# Side-chain replacements in a minibinder against a fibronectin type III domain

The surface covered by the binder is a patch of β-strands and adjoining loops on a fibronectin type III domain-containing protein from *Lentilactobacillus*. The binder has 88 residues. Every structure and effect on binding described here is a computed estimate, plausible but never measured.

Target: MADKFSVEDKDKNSLAKDVPSPVTISKLTPNTVYSGWLATKNDGDAMLTIPDQTTLPSKPSMTLTAGTKQFTANVKLATGDGSAPITKAVISYKNGDNDAKTKEFDKPMDLSSLVVDGLADGTDYDATVVVSNASGDSGASDSVSVTTTTAS

Starting binder: SNPNGITLDELTEEYIIDIIEEVQKEYGIDDLEEILKDPELKEELVDFVMKELKKRGYLVKFNYNDEELREVIRKVMEKYFEEQIKQQ

Folding the sequences together gives this model.
Amino acid sequence: MADKFSVEDKDKNSLAKDVPSPVTISKLTPNTVYSGWLATKNDGDAMLTIPDQTTLPSKPSMTLTAGTKQFTANVKLATGDGSAPITKAVISYKNGDNDAKTKEFDKPMDLSSLVVDGLADGTDYDATVVVSNASGDSGASDSVSVTTTTAS
Amino acid sequence: SNPNGITLDELTEEYIIDIIEEVQKEYGIDDLEEILKDPELKEELVDFVMKELKKRGYLVKFNYNDEELREVIRKVMEKYFEEQIKQQ
């Protein structure tokens, strides 16, 4: 006979009732830290404190501003995402049929101005971005195209 | 996987044993009696198992702090190694 679990939030709202492991809790806000969840096992009296749970970020959006041998990404978290700290952003970019390359930003202070340099002049690039928090990675953004400028 | 949800999974003795076995194989651990006799070696192995549990991404989420988790791992490991020694 499998064990059954019930989970309540810090305000005593039921999040799950008498379900076997693994327990899936849904309808949560993305990129959000949830604290104070309590579980009981098999309708027992003991309450188990659940460590803070952080939902993944939603798929971000991105716009690109062309520069000479570079582009600057403005990365925005989805509307409705919470404020869990972003620990990483990874931009994947490619020119035509060349292999994709990545640029990683550790604990980025400003998602609105991420620079990808070392690029060719006057060249078309397609790029996506993935952002991460303590719990893991978002889905990849939609692809965005940019053409780098030439120095004159 | 799902930014609108959280999956909570219970840590089981079987899951810990699976990780212990994988750590044994990866690091070539074969002197179980030496590990059981040496508190420092035992705690080093417990730390490796904790690291592997956290690395796997199938998160072990239950109500414990790190010291409670270490104790659970330690007890399972000691029981498992003692059983292996007896069956040799």

Initially, a short binder strand carrying Ile6 and Leu8 pairs with the target's backbone at Ile25 and Val23. Each step modifies the baseline, meaning the best design so far.

## E10L+K79R

E10L+K79R is predicted to benefit binding and becomes the baseline. Binder Glu10 formed a salt bridge with target Lys41 but sat near the like-charged Asp3. Leucine gives up both, keeping the contact with target Phe5 and the backbone hydrogen bond to Ser21. Relieved repulsion may help, but the pose shifts, and K79R cannot be discounted despite making no steady contact.

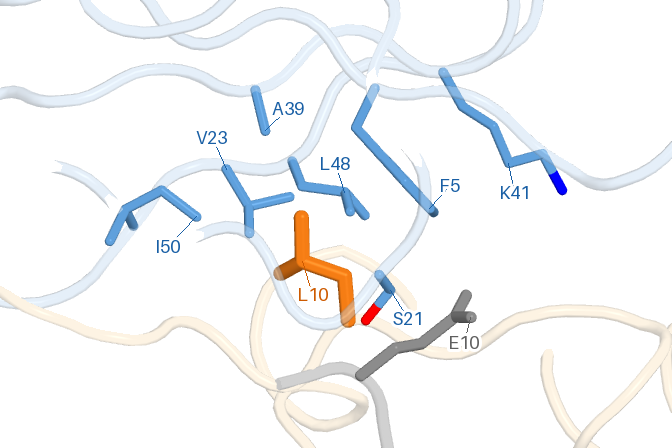
E10L near target Phe5, Ser21 and Lys41, with the old side chain gray, the new one orange and target residues blue. Only one of the repeated predictions is pictured each time, with dashes for its possible hydrogen bonds; the description keeps to bonds found in a majority of the models.

## L8A

Against the baseline, L8A has a looser predicted hold. Binder Leu8 rests against target Val7, Ile25, Trp37, Ile50 and Gln53, whereas the variant has no reliable placement. Alanine is probably too small to fill this largely hydrophobic site.

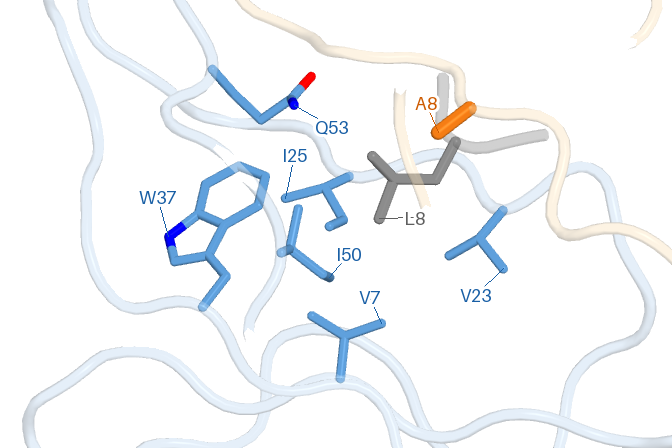
L8A with target Val7, Ile25, Trp37 and Ile50.

## I6S+L10I

I6S+L10I makes predicted binding much weaker, and no dependable complex emerges. Binder Ile6 lies against target Leu28, Trp37, Gln53 and Thr55, packing that a small, polar serine would presumably forfeit. Branching at position 10 could also contribute.

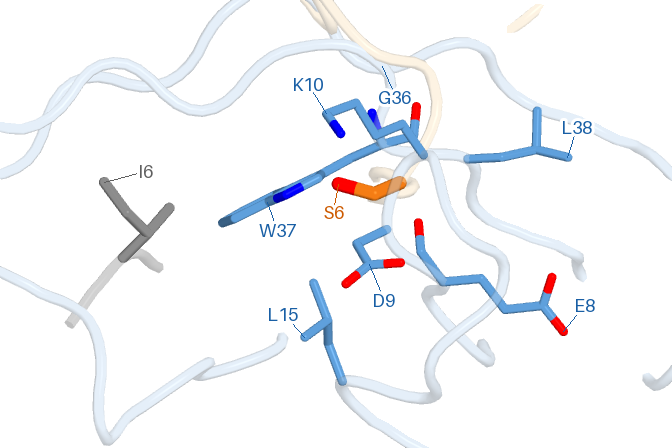
I6S, overlaid on the earlier pose, with target Gly36, Trp37 and Leu38.

## P3K+L10E+N63S

With P3K+L10E+N63S, the binder is expected to bind more loosely, and its position is uncertain. The replacements remove the proline that touches target Pro30, Leu56 and Ser58, restore the acid at binder position 10, and shorten a residue that hydrogen-bonds to the backbone of target Met47. Their effects cannot be separated.

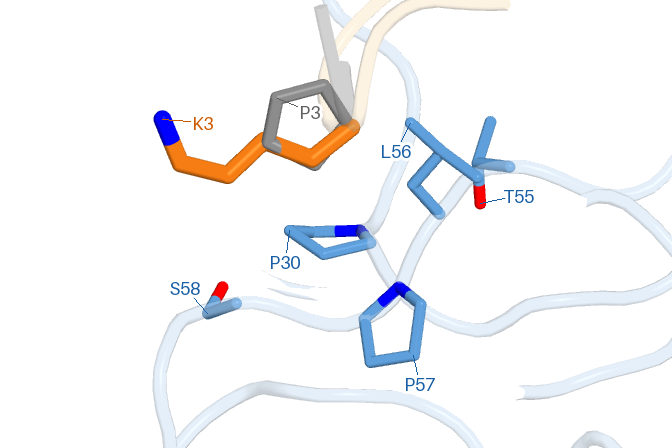
P3K with target Pro30, Leu56 and Ser58.

## I6D

I6D alone is predicted to be very harmful, leaving no convincing pose. This isolates binder position 6, where a charge probably cannot substitute for hydrocarbon against target Leu28 and Trp37. Aspartate also favors strands poorly.

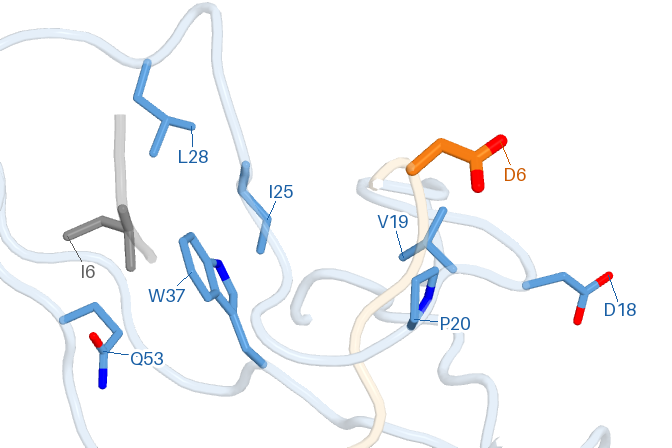
I6D, overlaid on the earlier pose, with target Ile25, Leu28 and Trp37.

## P3F+N4W

The modelled grip of P3F+N4W is looser than the baseline's. Binder Trp4 keeps the backbone pairing with target Lys27 and Leu28 and reaches Thr55, Leu56 and Ser58, but Phe3 retains none of proline's contacts. The added bulk apparently fails to compensate.

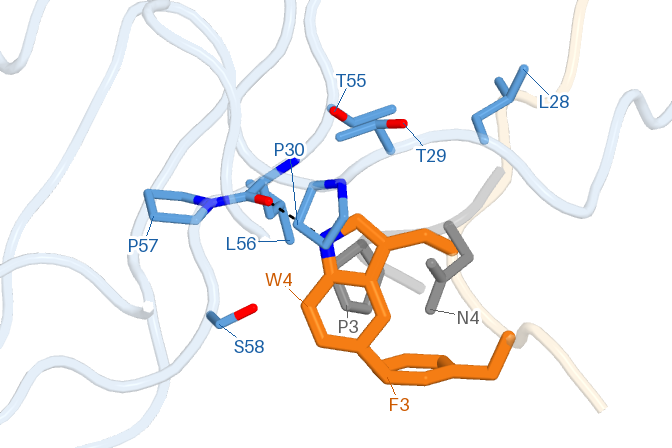
P3F+N4W with target Pro30, Thr55, Leu56 and Ser58.

## N4H+E13Q+F62Y

N4H+E13Q+F62Y makes essentially no difference to predicted binding and is not retained. Binder His4 preserves the backbone pairing. Gln13 loses both a hydrogen bond and a repulsion with target Asp3, and Tyr62 leaves target Pro51. These contacts may be minor, or their effects may cancel.

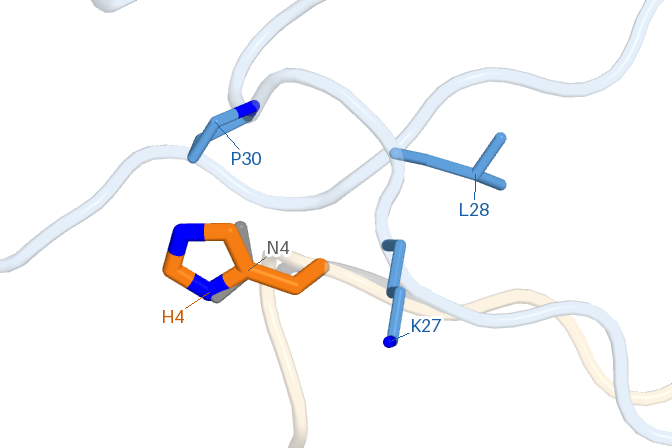
N4H with target Lys27, Leu28 and Pro30.

## P3W+L8R

Given P3W+L8R, the binder is predicted to bind far more loosely, with no settled orientation. Arginine would push a charge toward target Ile25, Trp37 and Ile50, a likely penalty, though binder Pro3 is lost at the same time.

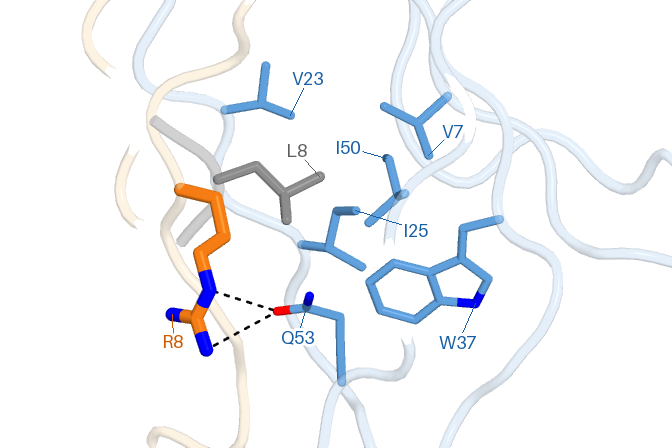
L8R with target Val7, Ile25, Trp37 and Ile50.

## N2L+I6F+F62L

For computed binding, N2L+I6F+F62L is harmful, and the pose becomes unreliable. Binder Asn2 only grazed target Leu56, and Phe62 touched target Pro51. Phenylalanine may be the wrong shape for the site Ile6 occupies, although this step does not isolate it.

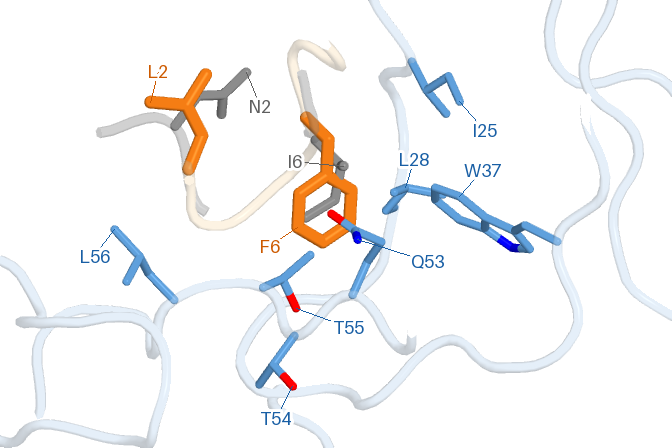
N2L+I6F with target Leu28, Trp37, Thr55 and Leu56.

## T7K+L10A

T7K+L10A has a looser predicted hold than the baseline. Binder Lys7 settles against target Pro22, and Ala10 still meets target Phe5 and Ser21, but binder Leu8 and Thr12 lose contacts nearby. A smaller residue at position 10 may support this region less well, or the lysine may disturb it.

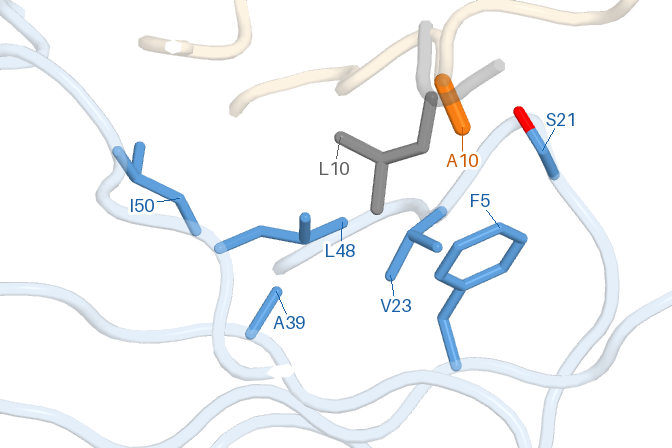
L10A with target Phe5, Ser21 and Val23.

## L8W+L10K

L8W+L10K makes modelled binding much weaker and yields no trustworthy complex. Tryptophan may overfill the site of binder Leu8, while lysine puts a charge beside target Phe5. Either could be responsible.

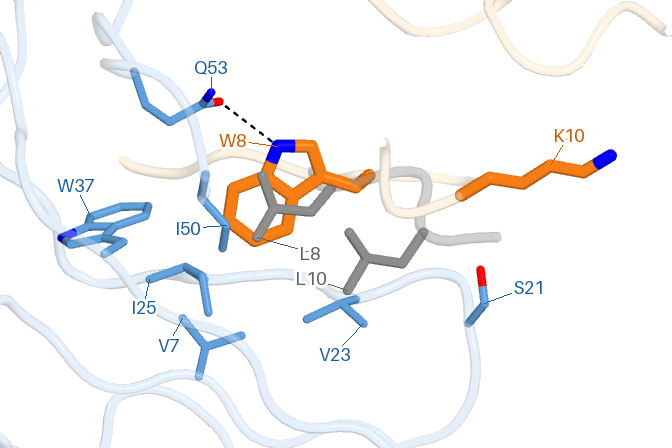
L8W+L10K with target Ser21, Val23, Trp37 and Ile50.

## E14F+L32P

Once E14F+L32P is introduced, the binder is predicted to bind more tightly, and this becomes the baseline. Binder Glu14 touched target Ala2 and lay near the acidic Asp3. Phenylalanine instead spreads over target Phe5, Ala39, Thr40, Lys41 and Leu48, and binder Glu13 and Ile17 also reach Leu48. Covering this nonpolar surface is the likelier explanation, since position 32 makes no steady contact before or after.

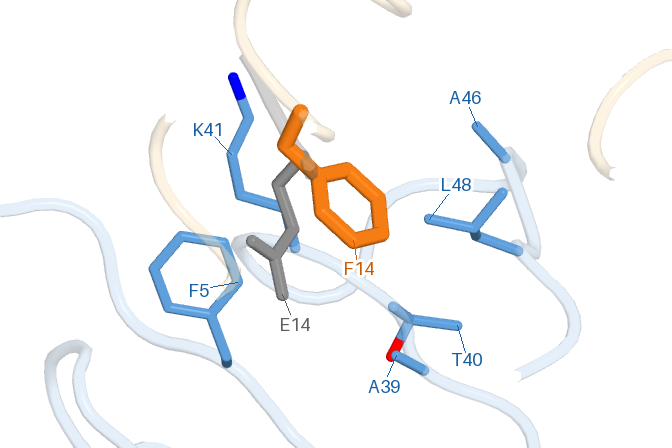
E14F, with the old binder overlaid on the new pose, near target Phe5, Ala39, Lys41 and Leu48.

## F14L+E21Q

F14L+E21Q is computed to be very harmful. Binder Leu14 still touches much of the same patch, and Gln21 gains a hydrogen bond to the backbone of target Ala46. However, binder Arg79 loses its contacts with target Leu48 and Thr49, and binder Tyr80 leaves Ala46. The aromatic ring may be needed to seat both helices, though E21Q could share the blame.

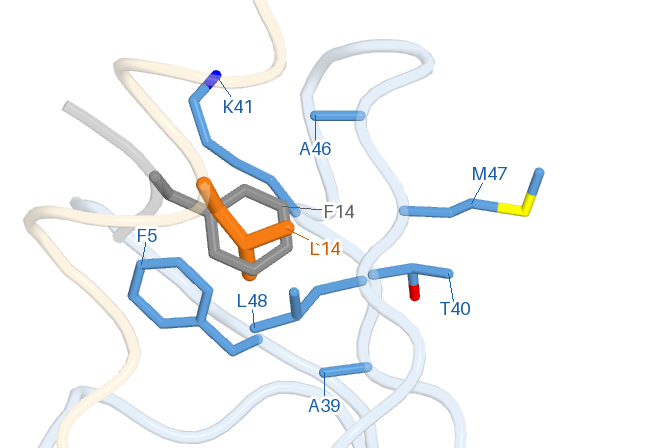
F14L with target Phe5, Ala39, Met47 and Leu48.

## L11E

The predicted hold of L11E is firmer, making it the baseline. Binder Leu11 merely brushed target Phe5 and Ser21. With glutamate, the backbone hydrogen-bonds to Ser21, and binder Leu10 reaches target Val23. A polar residue may suit this peripheral position and let its neighbor settle.

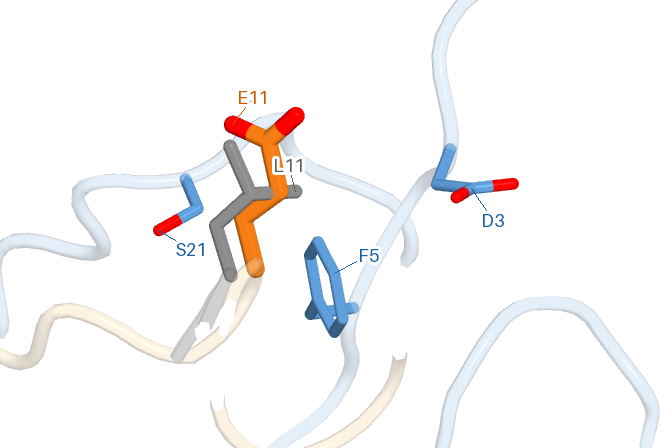
L11E with target Asp3, Phe5 and Ser21.

## Y80H

Y80H makes predicted binding much weaker. Binder Tyr80 rested on target Ala46, whereas histidine finds no steady partner. Binder Arg79 also loses target Leu48 and Thr49, and binder Glu83 loses target Leu38, suggesting that this helix is less well seated.

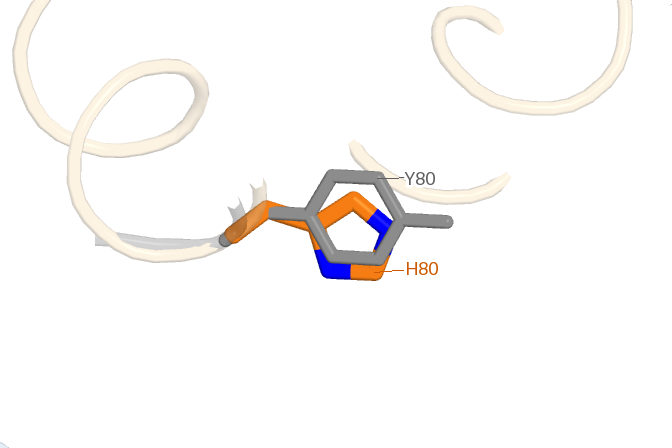
Y80H, with the old binder overlaid on the new pose and no target residue close enough to draw.

## G5S+Y80H+E83A

With G5S+Y80H+E83A, the binder is expected to bind more tightly, and all three replacements enter the baseline. Binder His80 now hydrogen-bonds to the backbone of target Met47. Ala83 sits on target Met47 and Leu48, where glutamate touched Leu38, Met47 and Thr49. Binder Ser5, like glycine, only skims the target. The histidine's effect thus depends on its companions: perhaps the smaller, uncharged Ala83 lets the helix approach, though G5S may contribute.

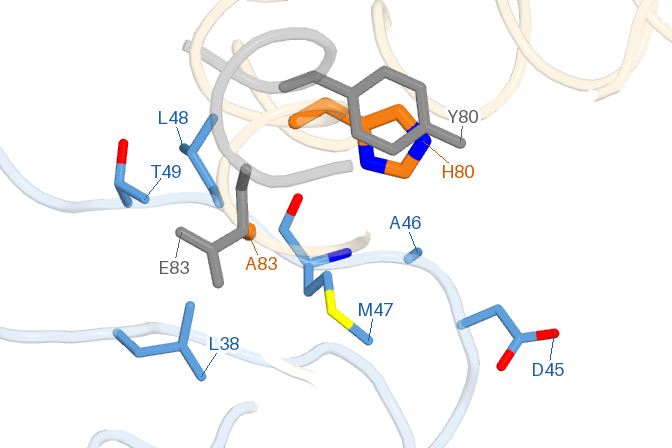
Y80H+E83A with target Leu38, Met47, Leu48 and Thr49.

## E11R+Q87E

E11R+Q87E is predicted to harm binding greatly. Binder Arg11 hydrogen-bonds to target Ser21, but Glu87 abandons glutamine's packing on target Leu38 and Met47, and binder Arg79 loses its backbone pairing with target Thr49. A charge beside that nonpolar surface may dislodge the helix, although the charge reversal at position 11 could also matter.

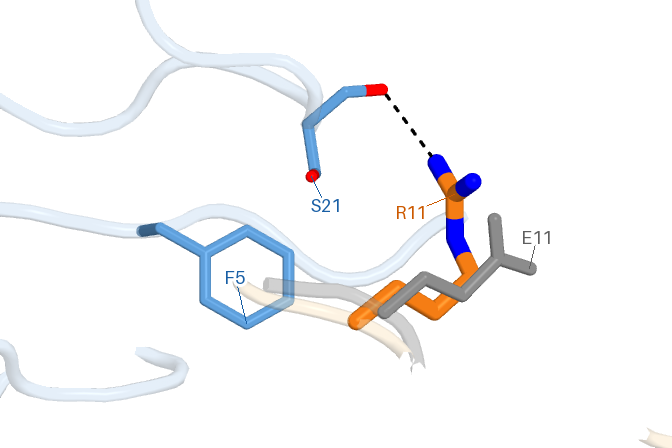
E11R with target Phe5 and Ser21.

## N2L+E82V+Q84E

The computed hold of N2L+E82V+Q84E is neither firmer nor looser, so the baseline stands. Binder Leu2 gains backbone pairing with target Leu56, and Val82 packs against target Thr49, while Glu84 loses glutamine's contacts with target Asp45 and Met47. Gains and losses may offset each other.

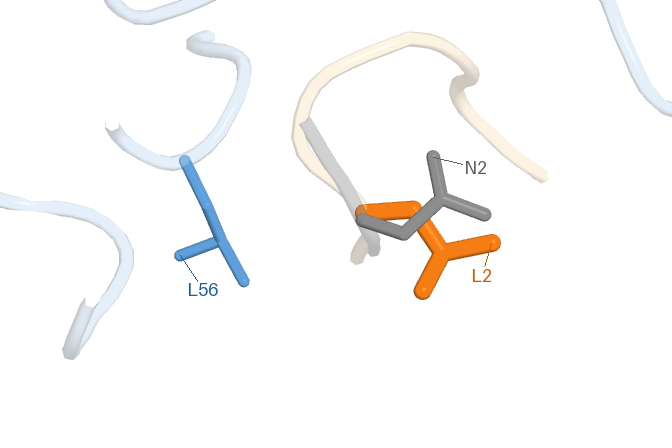
N2L with target Leu56.

## What the predictions favor

The best design carries G5S+E10L+L11E+E14F+L32P+K79R+Y80H+E83A. It is predicted to bind far better than the starting binder, through a confidently modelled interface.

Final binder: SNPNSITLDLETEFYIIDIIEEVQKEYGIDDPEEILKDPELKEELVDFVMKELKKRGYLVKFNYNDEELREVIRKVMERHFEAQIKQQ

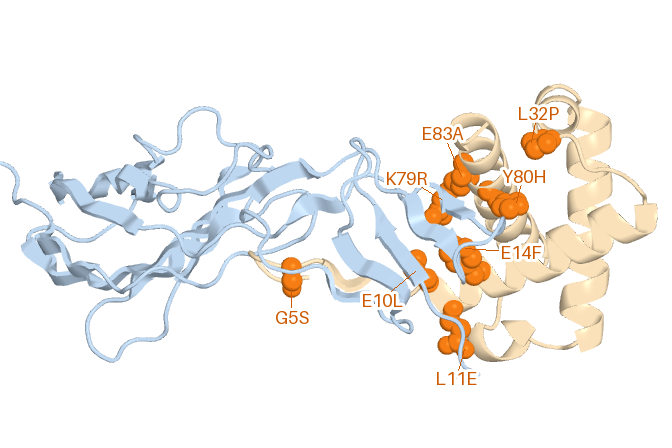
The final complex, with the target pale blue, the binder pale orange and side chains that differ from the start as orange spheres.

The predictions favor a binder strand paired with the target's backbone at Val23 and Ile25 and anchored by medium-sized aliphatic residues. Binder Ile6 covers target Leu28 and Trp37, Leu8 lies on target Val7 and Gln53, and the preceding Pro3 meets target Pro30 and Leu56. Every variant altering these three binder residues fares worse, so charge, shrinkage and aromatic bulk at positions 6 and 8 are best avoided.

On the adjoining helix, the models favor leucine at binder position 10, glutamate at the peripheral position 11, and phenylalanine at 14, over target Phe5, Ala39 and Leu48.

The C-terminal helix holds the target's Met47 to Thr49 stretch through packing and hydrogen bonds from Arg79, His80, Ala83, Gln84 and Gln87. Here the predictions favor a small residue at binder position 83 and a neutral one at 87, with histidine at 80 supported only in the company of Ser5 and Ala83.